Mutating a minibinder against a DUF2218 domain-containing protein

The surface this binder covers is a mixed one: loops and a strand edge lie beside helices, with exposed nonpolar side chains bordered by charged ones. The target is a DUF2218 domain-containing protein from Pseudomonadaceae, and the binder is an 85-residue minibinder. All structures are modelled, and every stated effect on binding rests on a computed interface score rather than an experiment.

Target sequence: MYQSRASVSTPNAERLIKRLSNHWRHKFPVQLSPEGADIELPIGTCSLHNTQGGLQVTLKASEDEQLQRMQTVVADHLQRMGNDEALAFDWQP

Starting binder: QEKAKKFSLKELKKLRKAQKEIFSGKGASKEAVKQLKKFVKALPSKTSKKLLKLLKKYLKSGFDKKAKRKYKREFTKALFKYLSD

Each candidate is made from the incumbent, the best design up to that point, and compared with it. Mutated residues belong to the binder, and the partners they touch belong to the target.

1. Arg73, in binder helix 4, forms a salt bridge with the target's Glu65. What does p.Arg73Asn do? Prediction: Affinity is about unchanged, and the incumbent stays. Asn73 only grazes Glu65 and Arg69, which suggests that the salt bridge contributes little.

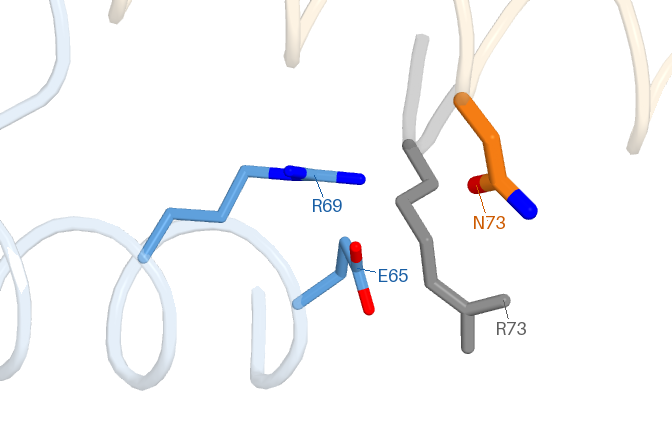
The p.Arg73Asn site with target Glu65 and Arg69; close-ups show the old side chain in gray, the new one in orange and target residues in blue. Here and below, any dashes link polar atoms that lie close in one sampled model; only those that persist from model to model count as bonds in the text.

2. Leu83, in helix 4, rests against the target's Phe28 and Pro42, and its backbone hydrogen-bonds to Trp24. How does p.Leu83Phe fare? Prediction: It is level by the score and is not kept. Phe83 has the same nonpolar neighbours, while its backbone bond moves to Lys27. The ring apparently fits without offering more than leucine.

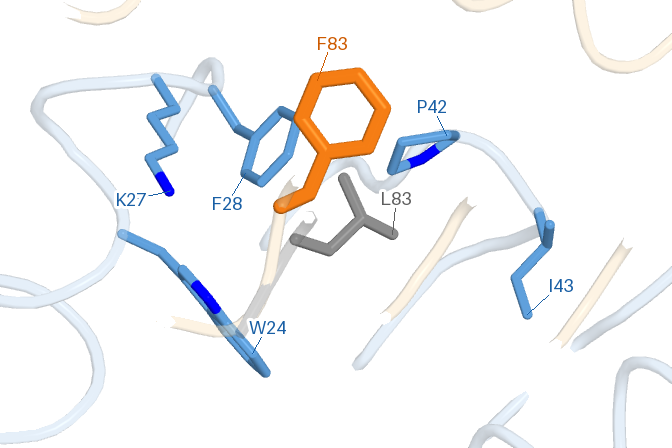
The p.Leu83Phe site with target Trp24, Lys27, Phe28, Pro42 and Ile43.

3. Ala42, in binder helix 2, has no lasting contact with the target. Does p.Ala42Ser matter? Prediction: Expected affinity holds steady, so the incumbent remains. Serine also stays clear of the target, leaving its hydroxyl without a partner across the interface.

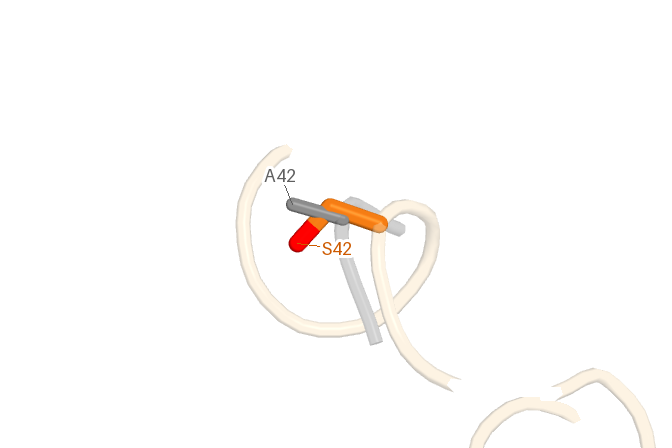
The p.Ala42Ser site, with no target residue near enough to draw.

4. Leu12, in helix 1, lies against the target's Pro29, Glu40, Leu41 and Pro42, while the backbone of Ser84, in helix 4, hydrogen-bonds to His23. What follows from p.Leu12Phe with p.Ser84His? Prediction: Computed affinity falls, and the pair is dropped. Phe12 adds contact with Phe28, and His84 gives up the His23 bond to lie against Val73, Asp76 and His77. Ring bulk or the lost bond could be responsible, but the mutations cannot be separated.

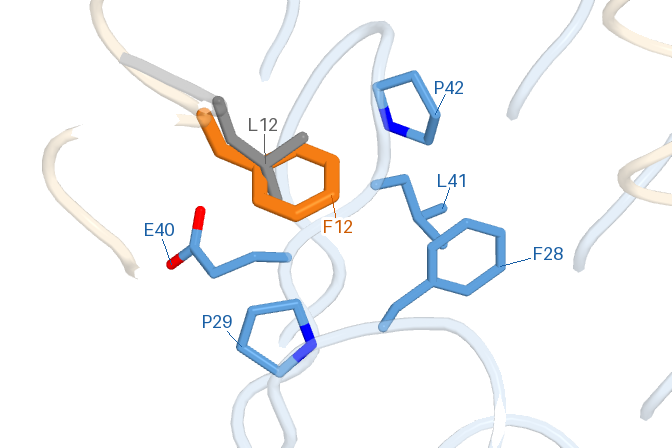
The p.Leu12Phe site with target Phe28, Pro29, Glu40, Leu41 and Pro42.

5. Lys6, in the binder's opening loop, touches the target's His26 and Lys27 and hydrogen-bonds to the Arg25 backbone. What comes of p.Lys6Gln? Prediction: The candidate ties by the score and is set aside. Gln6 touches only His26. Elsewhere, binder Lys20 gains a salt bridge to target Glu40, and binder Arg16 loses its bond to the Leu41 backbone. Lysine seems replaceable here, although these shifts may offset one another.

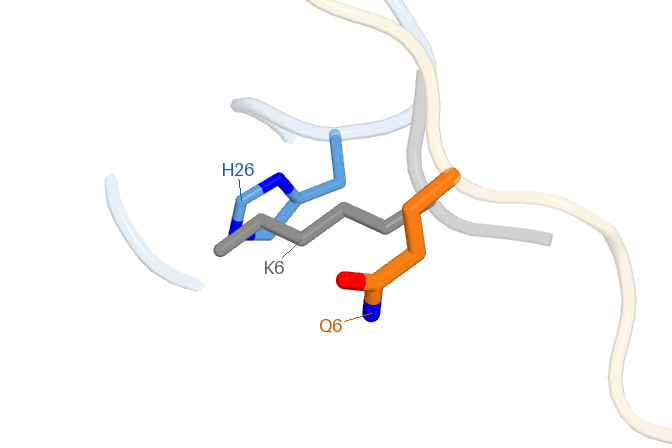
The p.Lys6Gln site with target His26, the old binder laid onto the new pose.

6. Leu9, in helix 1, leans on the target's Glu40. What is the effect of p.Leu9Ser? Prediction: This candidate is expected to be a far weaker binder and is discarded. It cannot be placed reliably on the target, so its contacts are unknown. Small, polar serine may remove nonpolar cover or destabilize the helix.

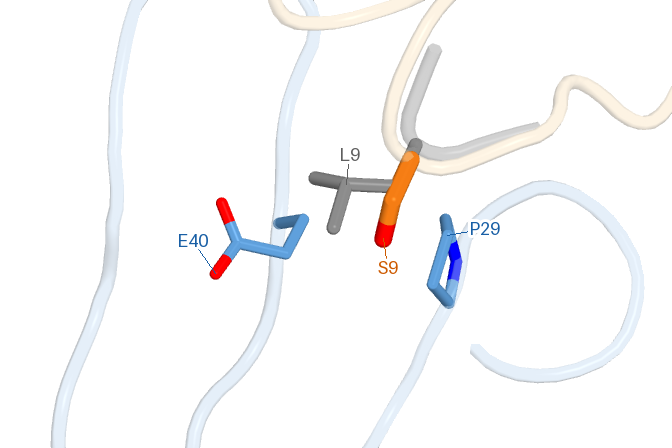
The p.Leu9Ser site with target Pro29 and Glu40, the variant laid onto the earlier design's pose.

7. Phe39, in helix 2, meets the target's Pro42. Where does p.Phe39Glu lead? Prediction: Computed affinity drops sharply, and the incumbent stands. No dependable binding arrangement emerges. Aromatic rings stack well against proline, whereas a carboxylate is costly to bury and might also disturb the binder's own core.

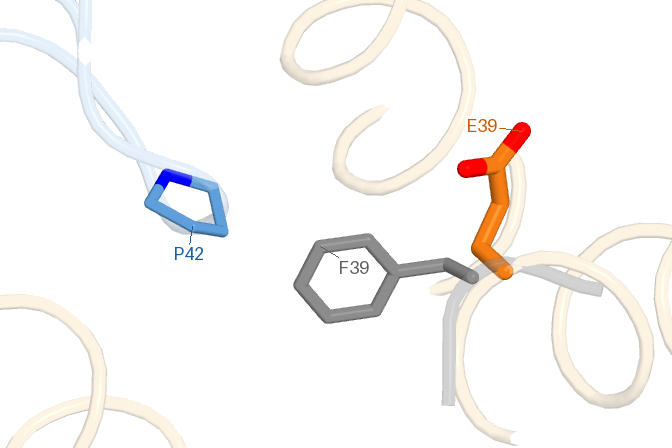
The p.Phe39Glu site with target Pro42, the variant laid onto the earlier design's pose.

8. In helix 1, Leu12 touches the target's Pro29 and Glu40 through Pro42, while Lys13 has no steady partner. How do p.Leu12Ile and p.Lys13Arg perform together? Prediction: Modelled affinity rises, and this candidate becomes the incumbent. Ile12 keeps the old contacts and adds Phe28; Arg13 remains out of contact. Binder Arg16 gains a hydrogen bond to target Thr45, and binder Phe80 reaches Gln66. A snugger fit is plausible, but Phe12 also reached Phe28, and neither new mutation is tested alone.

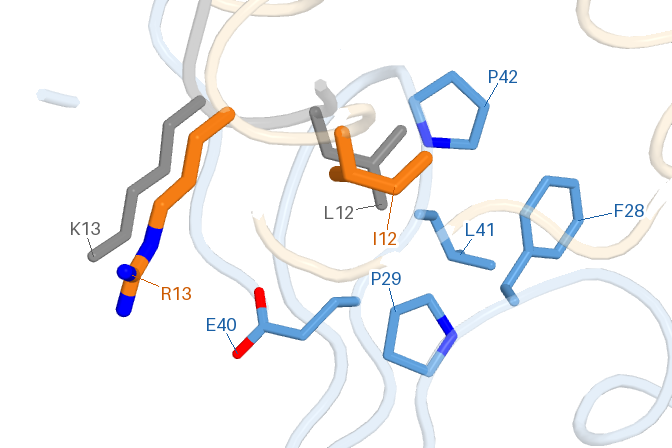
The p.Leu12Ile and p.Lys13Arg sites with target Phe28, Pro29, Glu40, Leu41 and Pro42.

9. Arg16, in helix 1, forms a salt bridge with the target's Glu40 and hydrogen-bonds to Thr45 and the Leu41 and Gly44 backbone. Phe80, in helix 4, covers Ile43, Gln66, Arg69, Met70 and Val73. What happens with p.Arg16Glu and p.Phe80Leu? Prediction: The pair is greatly inferior by the score and is not retained. Glu16 loses those bonds and puts negative charge near Glu40, while Leu80 reaches only Arg69 and Val73. Repulsion and reduced burial could both contribute, in unknown proportions.

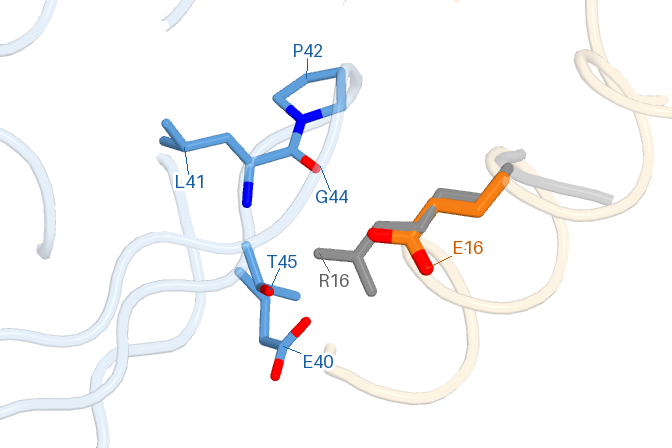
The p.Arg16Glu site with target Glu40, Leu41, Pro42, Gly44 and Thr45.

10. Thr76, in helix 4, only brushes the target's Gln66 and Arg69 in the incumbent. What does p.Thr76Ile bring? Prediction: Expected affinity is much the same, and threonine stays. Ile76 settles against Glu65, Gln66 and Arg69, while binder Leu9 loses a contact with Pro29. Extra nonpolar contact with these polar residues seems to be worth little.

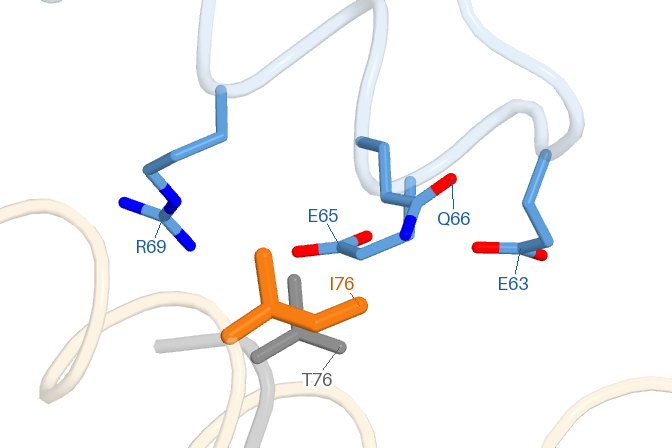
The p.Thr76Ile site with target Glu63, Glu65, Gln66 and Arg69.

11. Lys6, in the opening loop, lies along the target's His26 and Lys27, and Phe39, in helix 2, meets Pro42. How does p.Lys6Ser with p.Phe39Tyr compare? Prediction: Modelled affinity is lower, so neither is kept. Ser6 scarcely reaches its partners, while Tyr39 still meets Pro42. Binder Ile12 loses target Phe28, and binder Arg16 loses Thr45. Either the shorter side chain or the added hydroxyl might unsettle the fit.

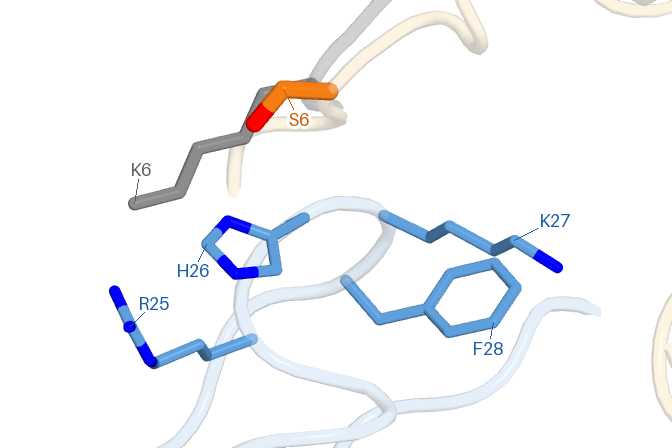
The p.Lys6Ser site with target Arg25, His26, Lys27 and Phe28.

12. Gln19, in helix 1, hydrogen-bonds to the backbone of the target's Pro42. What results from p.Gln19Phe? Prediction: The candidate is expected to be a weaker binder and is left behind. Phe19 touches Ile43 but cannot supply the hydrogen bond. Binder Ile12 also loses Leu41, and binder Phe80 loses Gln66. The new nonpolar contact probably fails to repay these losses.

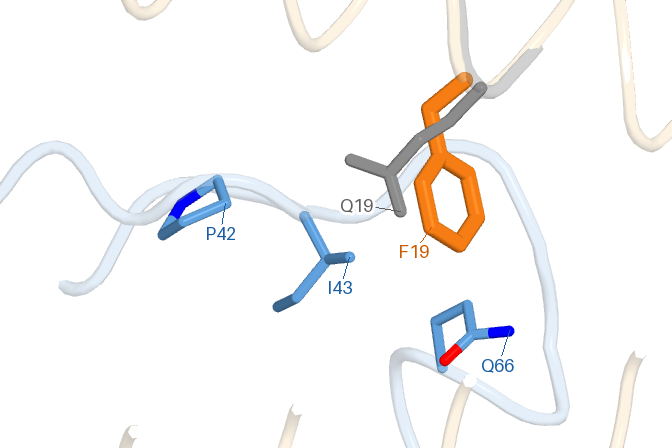
The p.Gln19Phe site with target Pro42, Ile43 and Gln66.

13. Arg73, in helix 4, pairs with the target's Glu65 but also sits near the like-charged Arg69. Does p.Arg73Lys shift the balance? Prediction: Computed affinity hardly moves, and the incumbent is retained. Lys73 makes only glancing contact with either residue. As with asparagine, losing the salt bridge seems cheap, perhaps because nearby repulsion offsets its attraction.

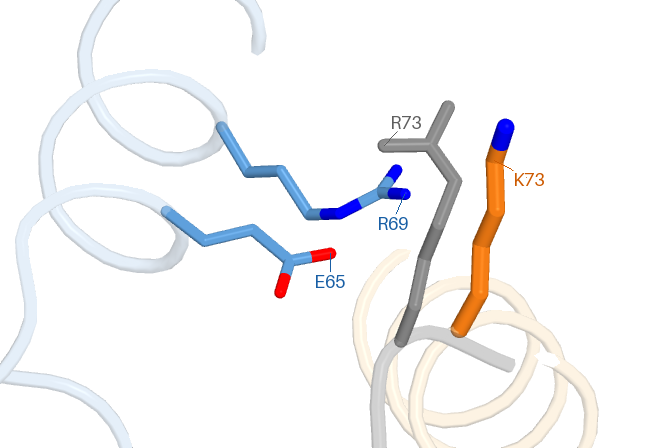
The p.Arg73Lys site with target Glu65 and Arg69.

14. Thr76, in helix 4, still just skims the target's Gln66 and Arg69. What does p.Thr76Tyr do? Prediction: This candidate is superior by the score and becomes the incumbent. Tyr76 lies against Gln66 and Ile43, although binder Arg16 loses its bond to Thr45. The ring reaches the nonpolar Ile43 that isoleucine missed, which may explain their different outcomes.

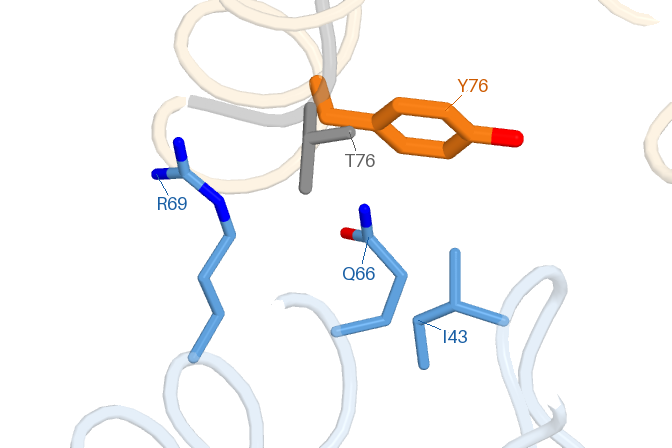
The p.Thr76Tyr site with target Ile43, Gln66 and Arg69.

15. In the opening loop, Lys6 touches the target's His26 and Lys27 and bonds to the Arg25 backbone. Phe7 rests on Phe28 and shares a backbone hydrogen bond with Lys27. What of p.Lys6Asp with p.Phe7Arg? Prediction: Expected affinity falls, and the pair is abandoned. Neither new residue holds a steady contact, though the backbone at binder positions 83 and 84 gains bonds to target His77 and Arg80. Release of the loop is the likely cost, but it cannot be assigned to one mutation.

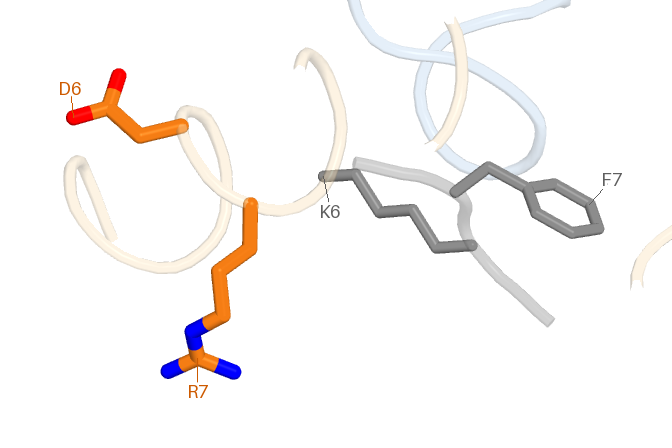
The p.Lys6Asp and p.Phe7Arg sites, the old binder laid onto the new pose, with no target residue near enough to draw.

16. Phe80, in helix 4, sits among the target's Ile43, Arg69, Met70 and Val73. How does p.Phe80Tyr turn out? Prediction: It is inferior by the score, and phenylalanine stays. Tyr80 keeps these neighbours and adds a hydrogen bond to the Gln66 backbone, while binder Ile12 loses Glu40. The contacts do not readily explain the decline; burying a hydroxyl may cost more than its bond returns.

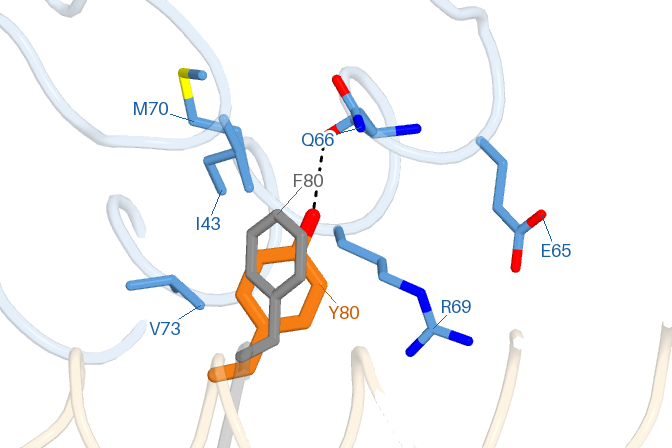
The p.Phe80Tyr site with target Ile43, Glu65, Gln66, Arg69, Met70 and Val73.

17. Leu9, in helix 1, now touches the target's Pro29 and Glu40. What follows from p.Leu9Gln? Prediction: Computed affinity is lower, and the incumbent holds. Gln9 retains only Pro29, and binder Ile12 loses Leu41. Together with the larger setback from serine, this suggests that the position needs both size and nonpolar character.

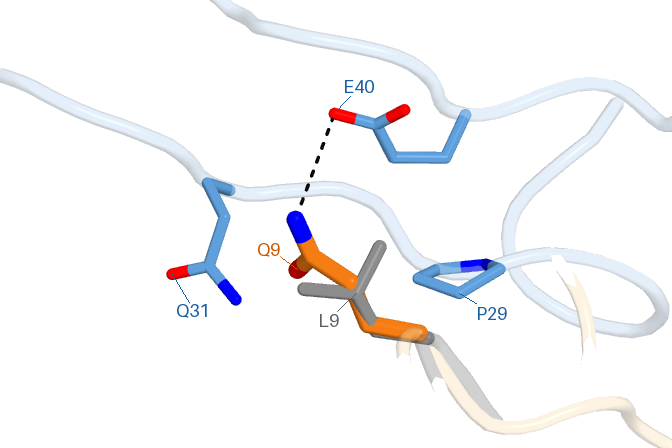
The p.Leu9Gln site with target Pro29, Gln31 and Glu40.

18. Arg73, in helix 4, now lies near the target's Arg69 without a salt bridge to Glu65. What is the effect of p.Arg73Pro? Prediction: The designs are about even by the score, so arginine remains. Pro73 has only faint contact with Glu65 and Arg69. The interface appears indifferent to this side chain, though proline could carry a folding cost that the score misses.

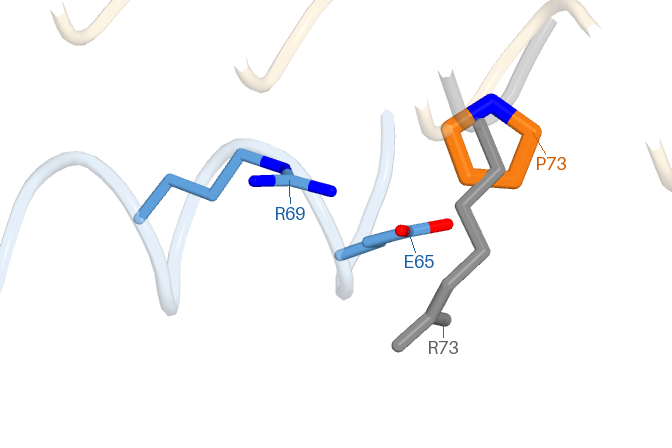
The p.Arg73Pro site with target Glu65 and Arg69.

19. Leu83, in helix 4, rests against the target's Phe28 and Pro42. What comes of p.Leu83Ile? Prediction: This candidate is expected to be a stronger binder and takes over as incumbent. Ile83 adds contact with Trp24 and Leu41, and its backbone hydrogen-bonds to Trp24. The backbone of binder Tyr82 and Ser84 regains bonds to target Lys27 and His23, respectively. Since phenylalanine brought no gain, isoleucine's branched shape probably matters more than bulk in seating the helix end.

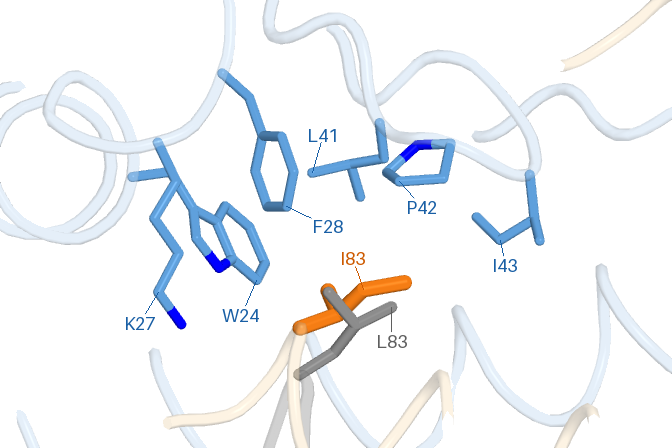
The p.Leu83Ile site with target Trp24, Lys27, Phe28, Leu41, Pro42 and Ile43.

The best design overall carries p.Leu12Ile, p.Lys13Arg, p.Thr76Tyr and p.Leu83Ile. Its predicted affinity is far higher than that of the starting binder, and its interface is modelled with confidence.

Final binder: QEKAKKFSLKEIRKLRKAQKEIFSGKGASKEAVKQLKKFVKALPSKTSKKLLKLLKKYLKSGFDKKAKRKYKREFYKALFKYISD

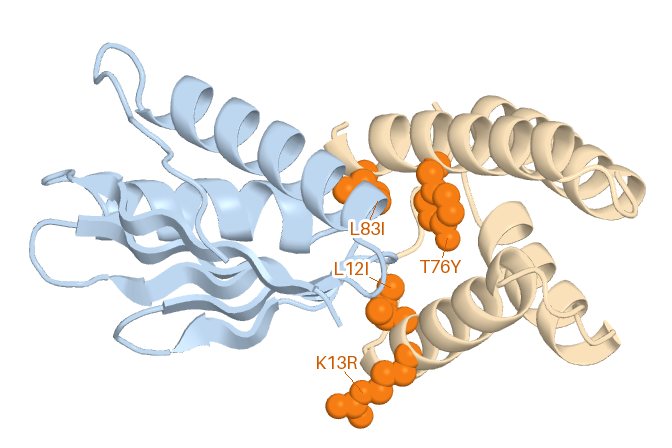
The whole final complex, target in pale blue and binder in pale orange, with side chains that differ from the start as orange spheres.

For this target, the predictions favor closely fitted nonpolar side chains around its Phe28, Pro29 and Leu41 through Ile43. On the binder, that means leucine at 9, isoleucine at 83 and phenylalanine at 39, with isoleucine at 12 supported only alongside Arg13. They also favor tyrosine at 76, reaching the target's Ile43, and phenylalanine at 80, against its Met70 and Val73.

Among polar contacts, the predictions favor keeping binder Gln19 bonded to the target's Pro42 backbone. Binder Arg16, paired with target Glu40, and binder Phe7, holding the loop at Lys27 and Phe28, also look worth preserving, though both are changed only in paired mutations. Binder positions 42 and 73 tolerate the replacements tried, and position 6 accepts glutamine. The predictions argue against polar residues at 9, glutamate at 39, phenylalanine at 19, a hydroxyl on the ring at 80 and, less certainly, negative charge facing the target's Glu40.